Redesigning a minibinder against dihydrofolate reductase

The target was dihydrofolate reductase from Alphaproteobacteria.

Target sequence: MSGKNTVRQLTSIVAIDLRGAIGCDNTLPWRLKNDMAFFREKTIGNTVIMGRKTYNSIGSKPLPRRNNIVLSHNSVLFEAVPTCQLVLSVDEALYRAEQNADEEIFVIGGAQTYEQFDSLVDRYLVTIVDHEVPDTDAFLSSSVLESFREWRRVEVASFQASADQDEFAFSIFEVSAPDGEARRRAREQIIERYAAKVVARKAQPKNPKAALTISQDAFAF

Starting binder sequence: MSAALRRDLADAETLLRIVRRFPGVFGAADVRYFERLHERVRRGERFTPRDLRFVVVAQLKYPRTFGIPYEAGDEAGIAAAEERYAEQRRAAR

All structures and binding outcomes described here were predicted by computation, and none was measured.

The first mutant combined D8->W, R46->H, F54->E and V56->Y, and by the score it was far inferior to the starting design, which remained the reference. The binder's D8 and R46 had formed salt bridges with the target's R149 and E146, respectively. F54 had rested against target R19, and V56 against target L145, F148 and R149. The mutant could not be placed reliably on the target. Lost charge pairs or a bulky tyrosine in the valine's place may have been responsible.

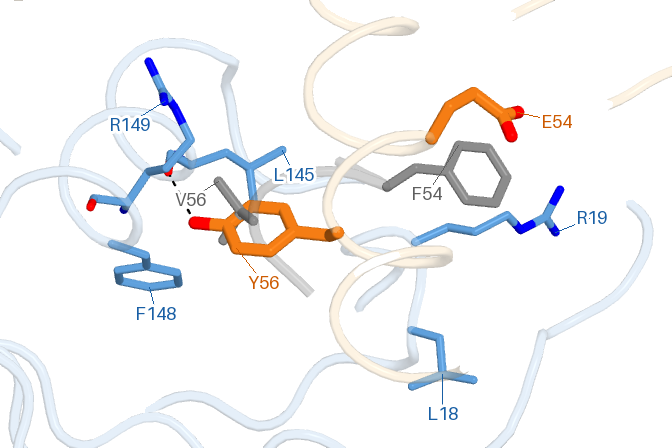
V56->Y and F54->E near target L18, R19, L145, F148 and R149, with old side chains in gray, new ones in orange and target residues in blue. In every panel, a dashed line is a polar contact in that particular model; only those that persist from model to model count as bonds in the text.

R64->F, in the binder's third helix, came out about level with the reference and was not kept. The arginine had made a salt bridge with target E155 and a hydrogen bond to S171, whereas the phenylalanine lay against E155 and F173. Aromatic packing apparently made up for the lost polar contacts.

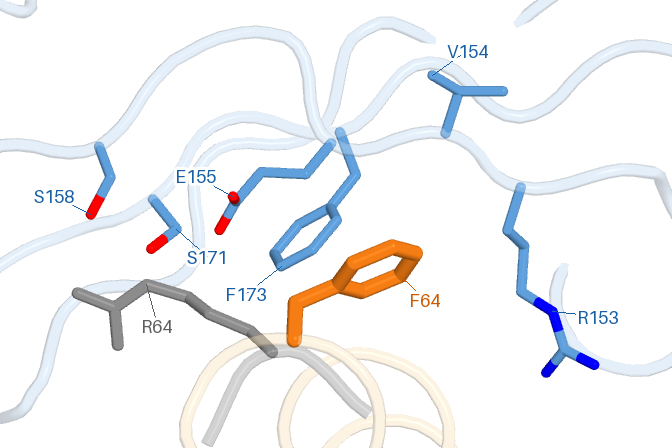
R64->F with target R153, E155, S171 and F173.

Together, G24->E, A29->S, A86->E and Q88->R were superior by the score, and this mutant became the reference. Only S29, in the second helix, reached the target, just grazing R19. Elsewhere, binder P63 gained contact with target F173, binder R64 shifted its packing from E155 to S171, and binder K61 let go of I128 and D130. These changes did not clearly explain the gain.

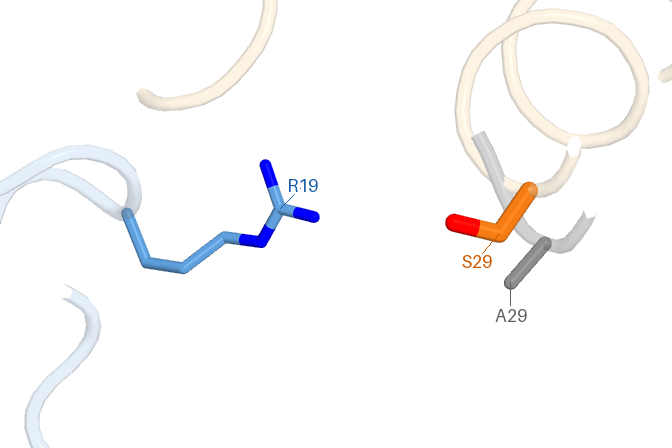
A29->S beside target R19.

The third-helix pair V55->E and V56->I proved far inferior to the new reference. Binder E55 gained a salt bridge with target R149, but I56 touched target E146 in place of F148. The binder shifted, losing the backbone hydrogen bond between its R7 and target R149, along with the links from its R64 to target D130 and S171. The new salt bridge seemed a poor exchange for that disturbance.

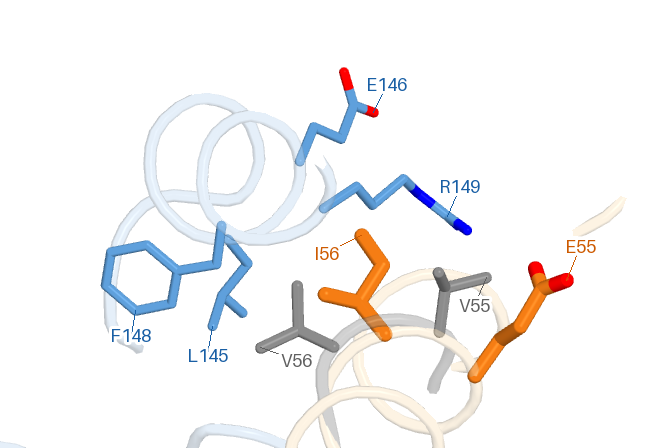
V56->I and V55->E with target L145, E146, F148 and R149.

With Q59->M alone, also in the third helix, the design was far inferior by the score. The glutamine had leaned on target R149, and the mutant had no dependable binding position. Methionine is similar in size but lacks the hydrogen-bonding amide; the contacts left so large a drop unexplained.

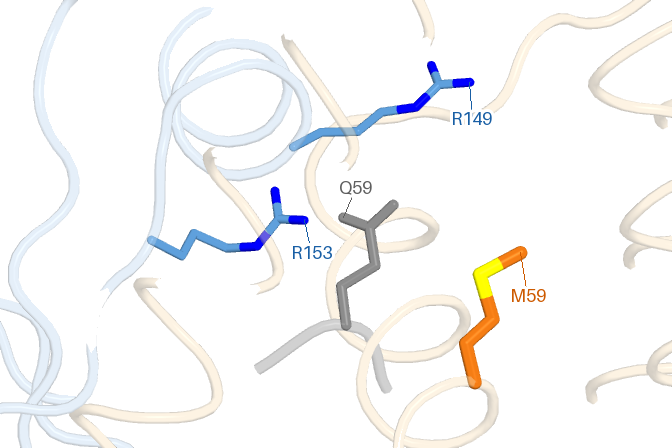
Q59->M, overlaid on the earlier pose, with target R149 and R153.

A mutant carrying D8->E, F54->R, V56->D and R64->F was far inferior too. In a shifted pose, binder R54 paired with target E132, binder D56 paired with R149, and binder F64 settled among I128, F148, R153, F173 and V175. Meanwhile the first helix lost its salt bridges, from positions 8 and 11 to target R149 and from R7 to target E150. The new contacts probably could not replace that anchorage.

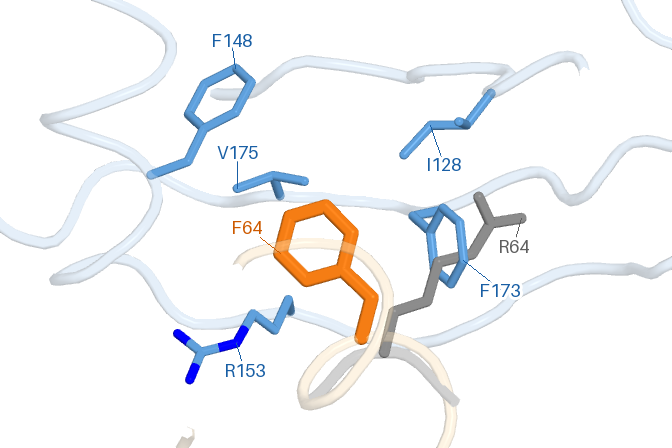
R64->F, with the old binder overlaid on the new pose, among target I128, F148, R153, F173 and V175.

R64->F was then tried alone on the current reference, and the score rated it inferior. Here the arginine's salt bridge had been with target D130 rather than E155. Phenylalanine still touched target S171 and F173, but gave up that bridge and the hydrogen bond to S171, while binder P63 lost contact with F173. A previously neutral substitution had become costly in a different background.

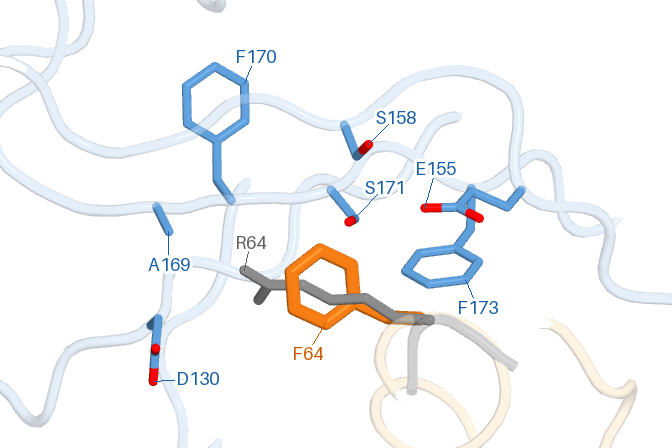
R64->F with target D130, E155, S171 and F173.

Next came P63->A, which was superior by the score and was carried forward. Alanine kept the proline's contact with target F173, and binder Q59 gained a hydrogen bond to target R153. Proline restricts the backbone and lacks the amide hydrogen that helices use, so replacing it may have let the third helix sit more comfortably.

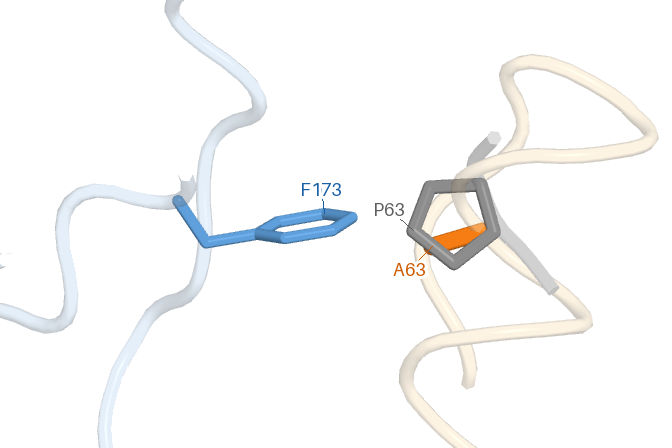
P63->A beside target F173.

Against this reference, the combination of R7->S, R53->H, Q59->E and R64->F was far inferior, and no trustworthy complex emerged. All four original residues had made polar contacts with the target: R7 a backbone hydrogen bond with R149, R53 a hydrogen bond to the backbone of R19, Q59 one to R153, and R64 a salt bridge with D130. Disturbing them all at once was plausibly too much.

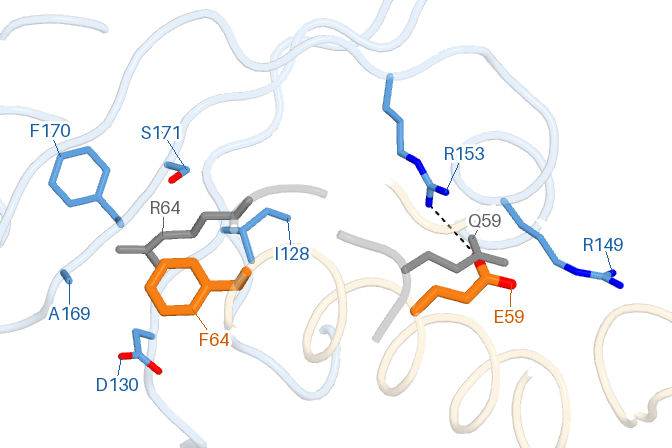
R64->F and Q59->E with target I128, D130, R149, R153 and S171.

R7->D, D30->Q, R53->Q and V56->E gave a mutant that was far inferior by the score, with no well-defined placement. Binder D30 had formed a salt bridge with target R19, and binder R53 had lain along R19, G20 and F139. The substitutions probably loosened that patch, while also altering position 7 beside target R149 and putting a charge against the hydrophobic L145 and F148.

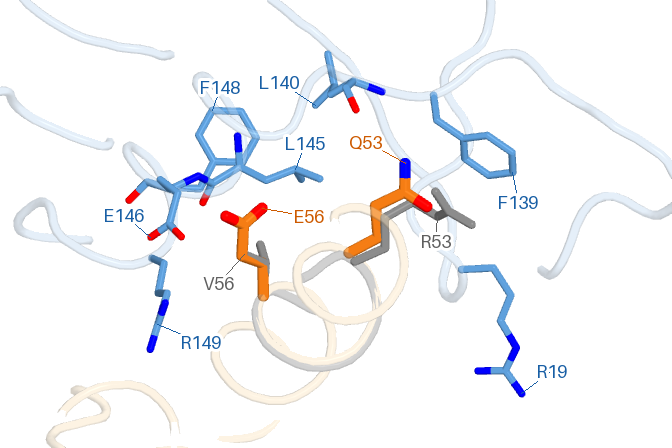
R53->Q and V56->E, overlaid on the earlier pose, with target R19, F139, L145, F148 and R149.

The set D11->L, F54->L, V57->I and Q59->H was likewise far inferior, and its position on the target was uncertain. Leucine could not reproduce the salt bridge from binder D11 to target R149. Binder F54, V57 and Q59 had contacted target R19, L18 and R153, respectively, so any of the four substitutions could have contributed.

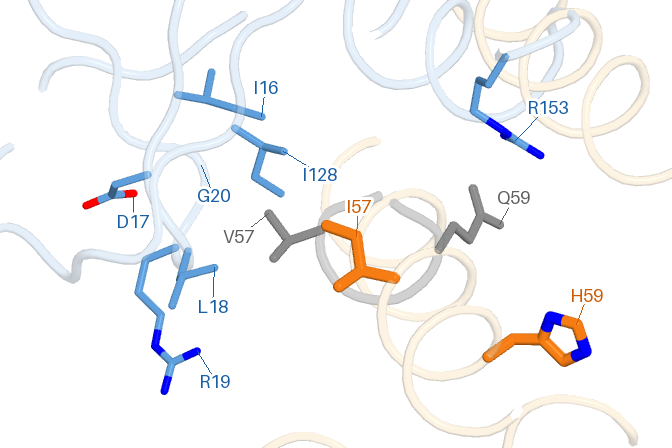
V57->I and Q59->H, overlaid on the earlier pose, with target L18, R19, I128 and R153.

Pairing Q59->M with R64->M produced a design superior by the score, and it took over as the reference. Binder M59 lay against target R149, and binder M64 against I128, D130, F170 and S171. Gone were the hydrogen bond to target R153, the salt bridge with target D130, and binder R53's contacts with R19 and G20. Flexible, nonpolar methionine may have fitted the surface well enough to outweigh those losses. Since Q59->M alone had fared badly, it seemed to depend on M64, A63 or both.

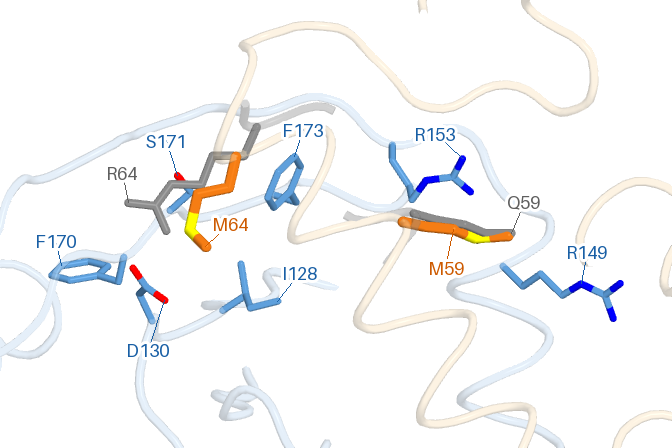
R64->M and Q59->M with target I128, D130, R149, R153, F170 and S171.

L60->A, in the third helix, left the design inferior by the score. Leucine had spanned target I128 and F173, but alanine reached only I128. Binder K61 also lost contact with target L18, although binder R53 regained its hold on R19 and G20. The shorter side chain likely left a hydrophobic patch underfilled.

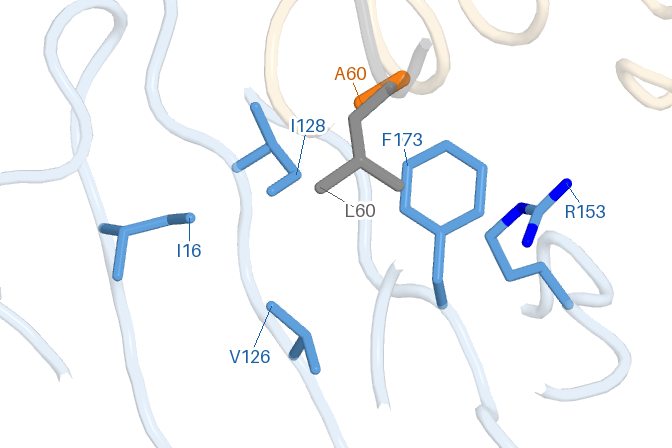
L60->A with target I16, V126, I128, R153 and F173.

When D11->L was combined with M64->E, the result was far inferior to the reference and lacked a credible binding arrangement. The first substitution removed a salt bridge to target R149. The second put a negative charge where methionine had touched the acidic target residue D130, inviting repulsion. Either could have caused the decline.

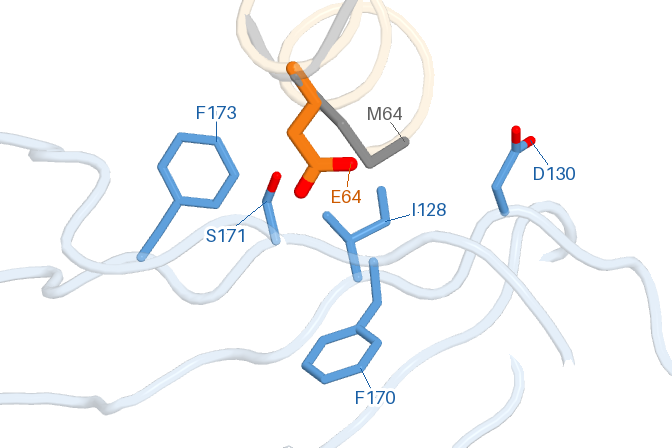
M64->E, overlaid on the earlier pose, with target I128, D130, F170, S171 and F173.

M64->R with E71->D was inferior by the score. Binder R64 restored the salt bridge with target D130 and touched E155 and S171, but lacked methionine's contacts with I128 and F170. Binder R53 and F54 renewed their contacts with target R19, without rescuing the design. Loop position 71 had no lasting target contact either way, making position 64 the likelier, though unproven, cause.

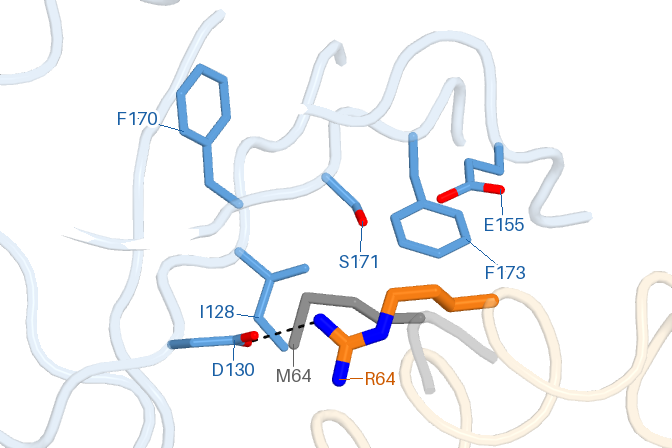
M64->R with target I128, D130, E155, F170 and S171.

The best design overall carried G24->E, A29->S, Q59->M, P63->A, R64->M, A86->E and Q88->R. It was far superior to the start by the score, and its interface was predicted with confidence.

Final binder sequence: MSAALRRDLADAETLLRIVRRFPEVFGASDVRYFERLHERVRRGERFTPRDLRFVVVAMLKYAMTFGIPYEAGDEAGIAAAEERYEERRRAAR

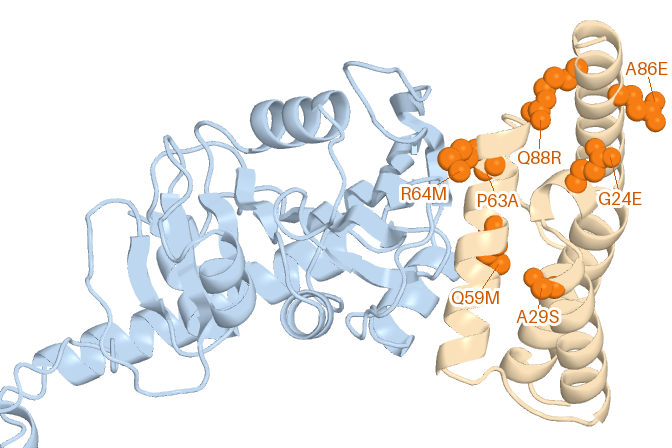
The whole final complex, with the target in pale blue, the binder in pale orange and side chains that differ from the start as orange spheres.

Against this target, the predictions favored a third helix with a largely nonpolar face. Binder L52, R53 and V56 covered the area around target L145, binder V57 and K61 met L18, and binder L60 spanned I128 and F173. Alanine was preferred to proline at position 63, and methionines at 59 and 64 were favored as a pair in that setting. The first helix supplied complementary charges, with D8 and D11 facing target R149, and R7 facing target E150.

The predictions disfavored shrinking binder L60 to alanine or introducing M59 while P63 and R64 remained, and phenylalanine at 64 brought no benefit. Every mutant that replaced the binder's R7, D8, D11, R53 or F54, put a larger or charged residue at 56, or put an acid at 64 was far inferior. Those substitutions always came with others, so they are reasons for caution rather than proven individual faults.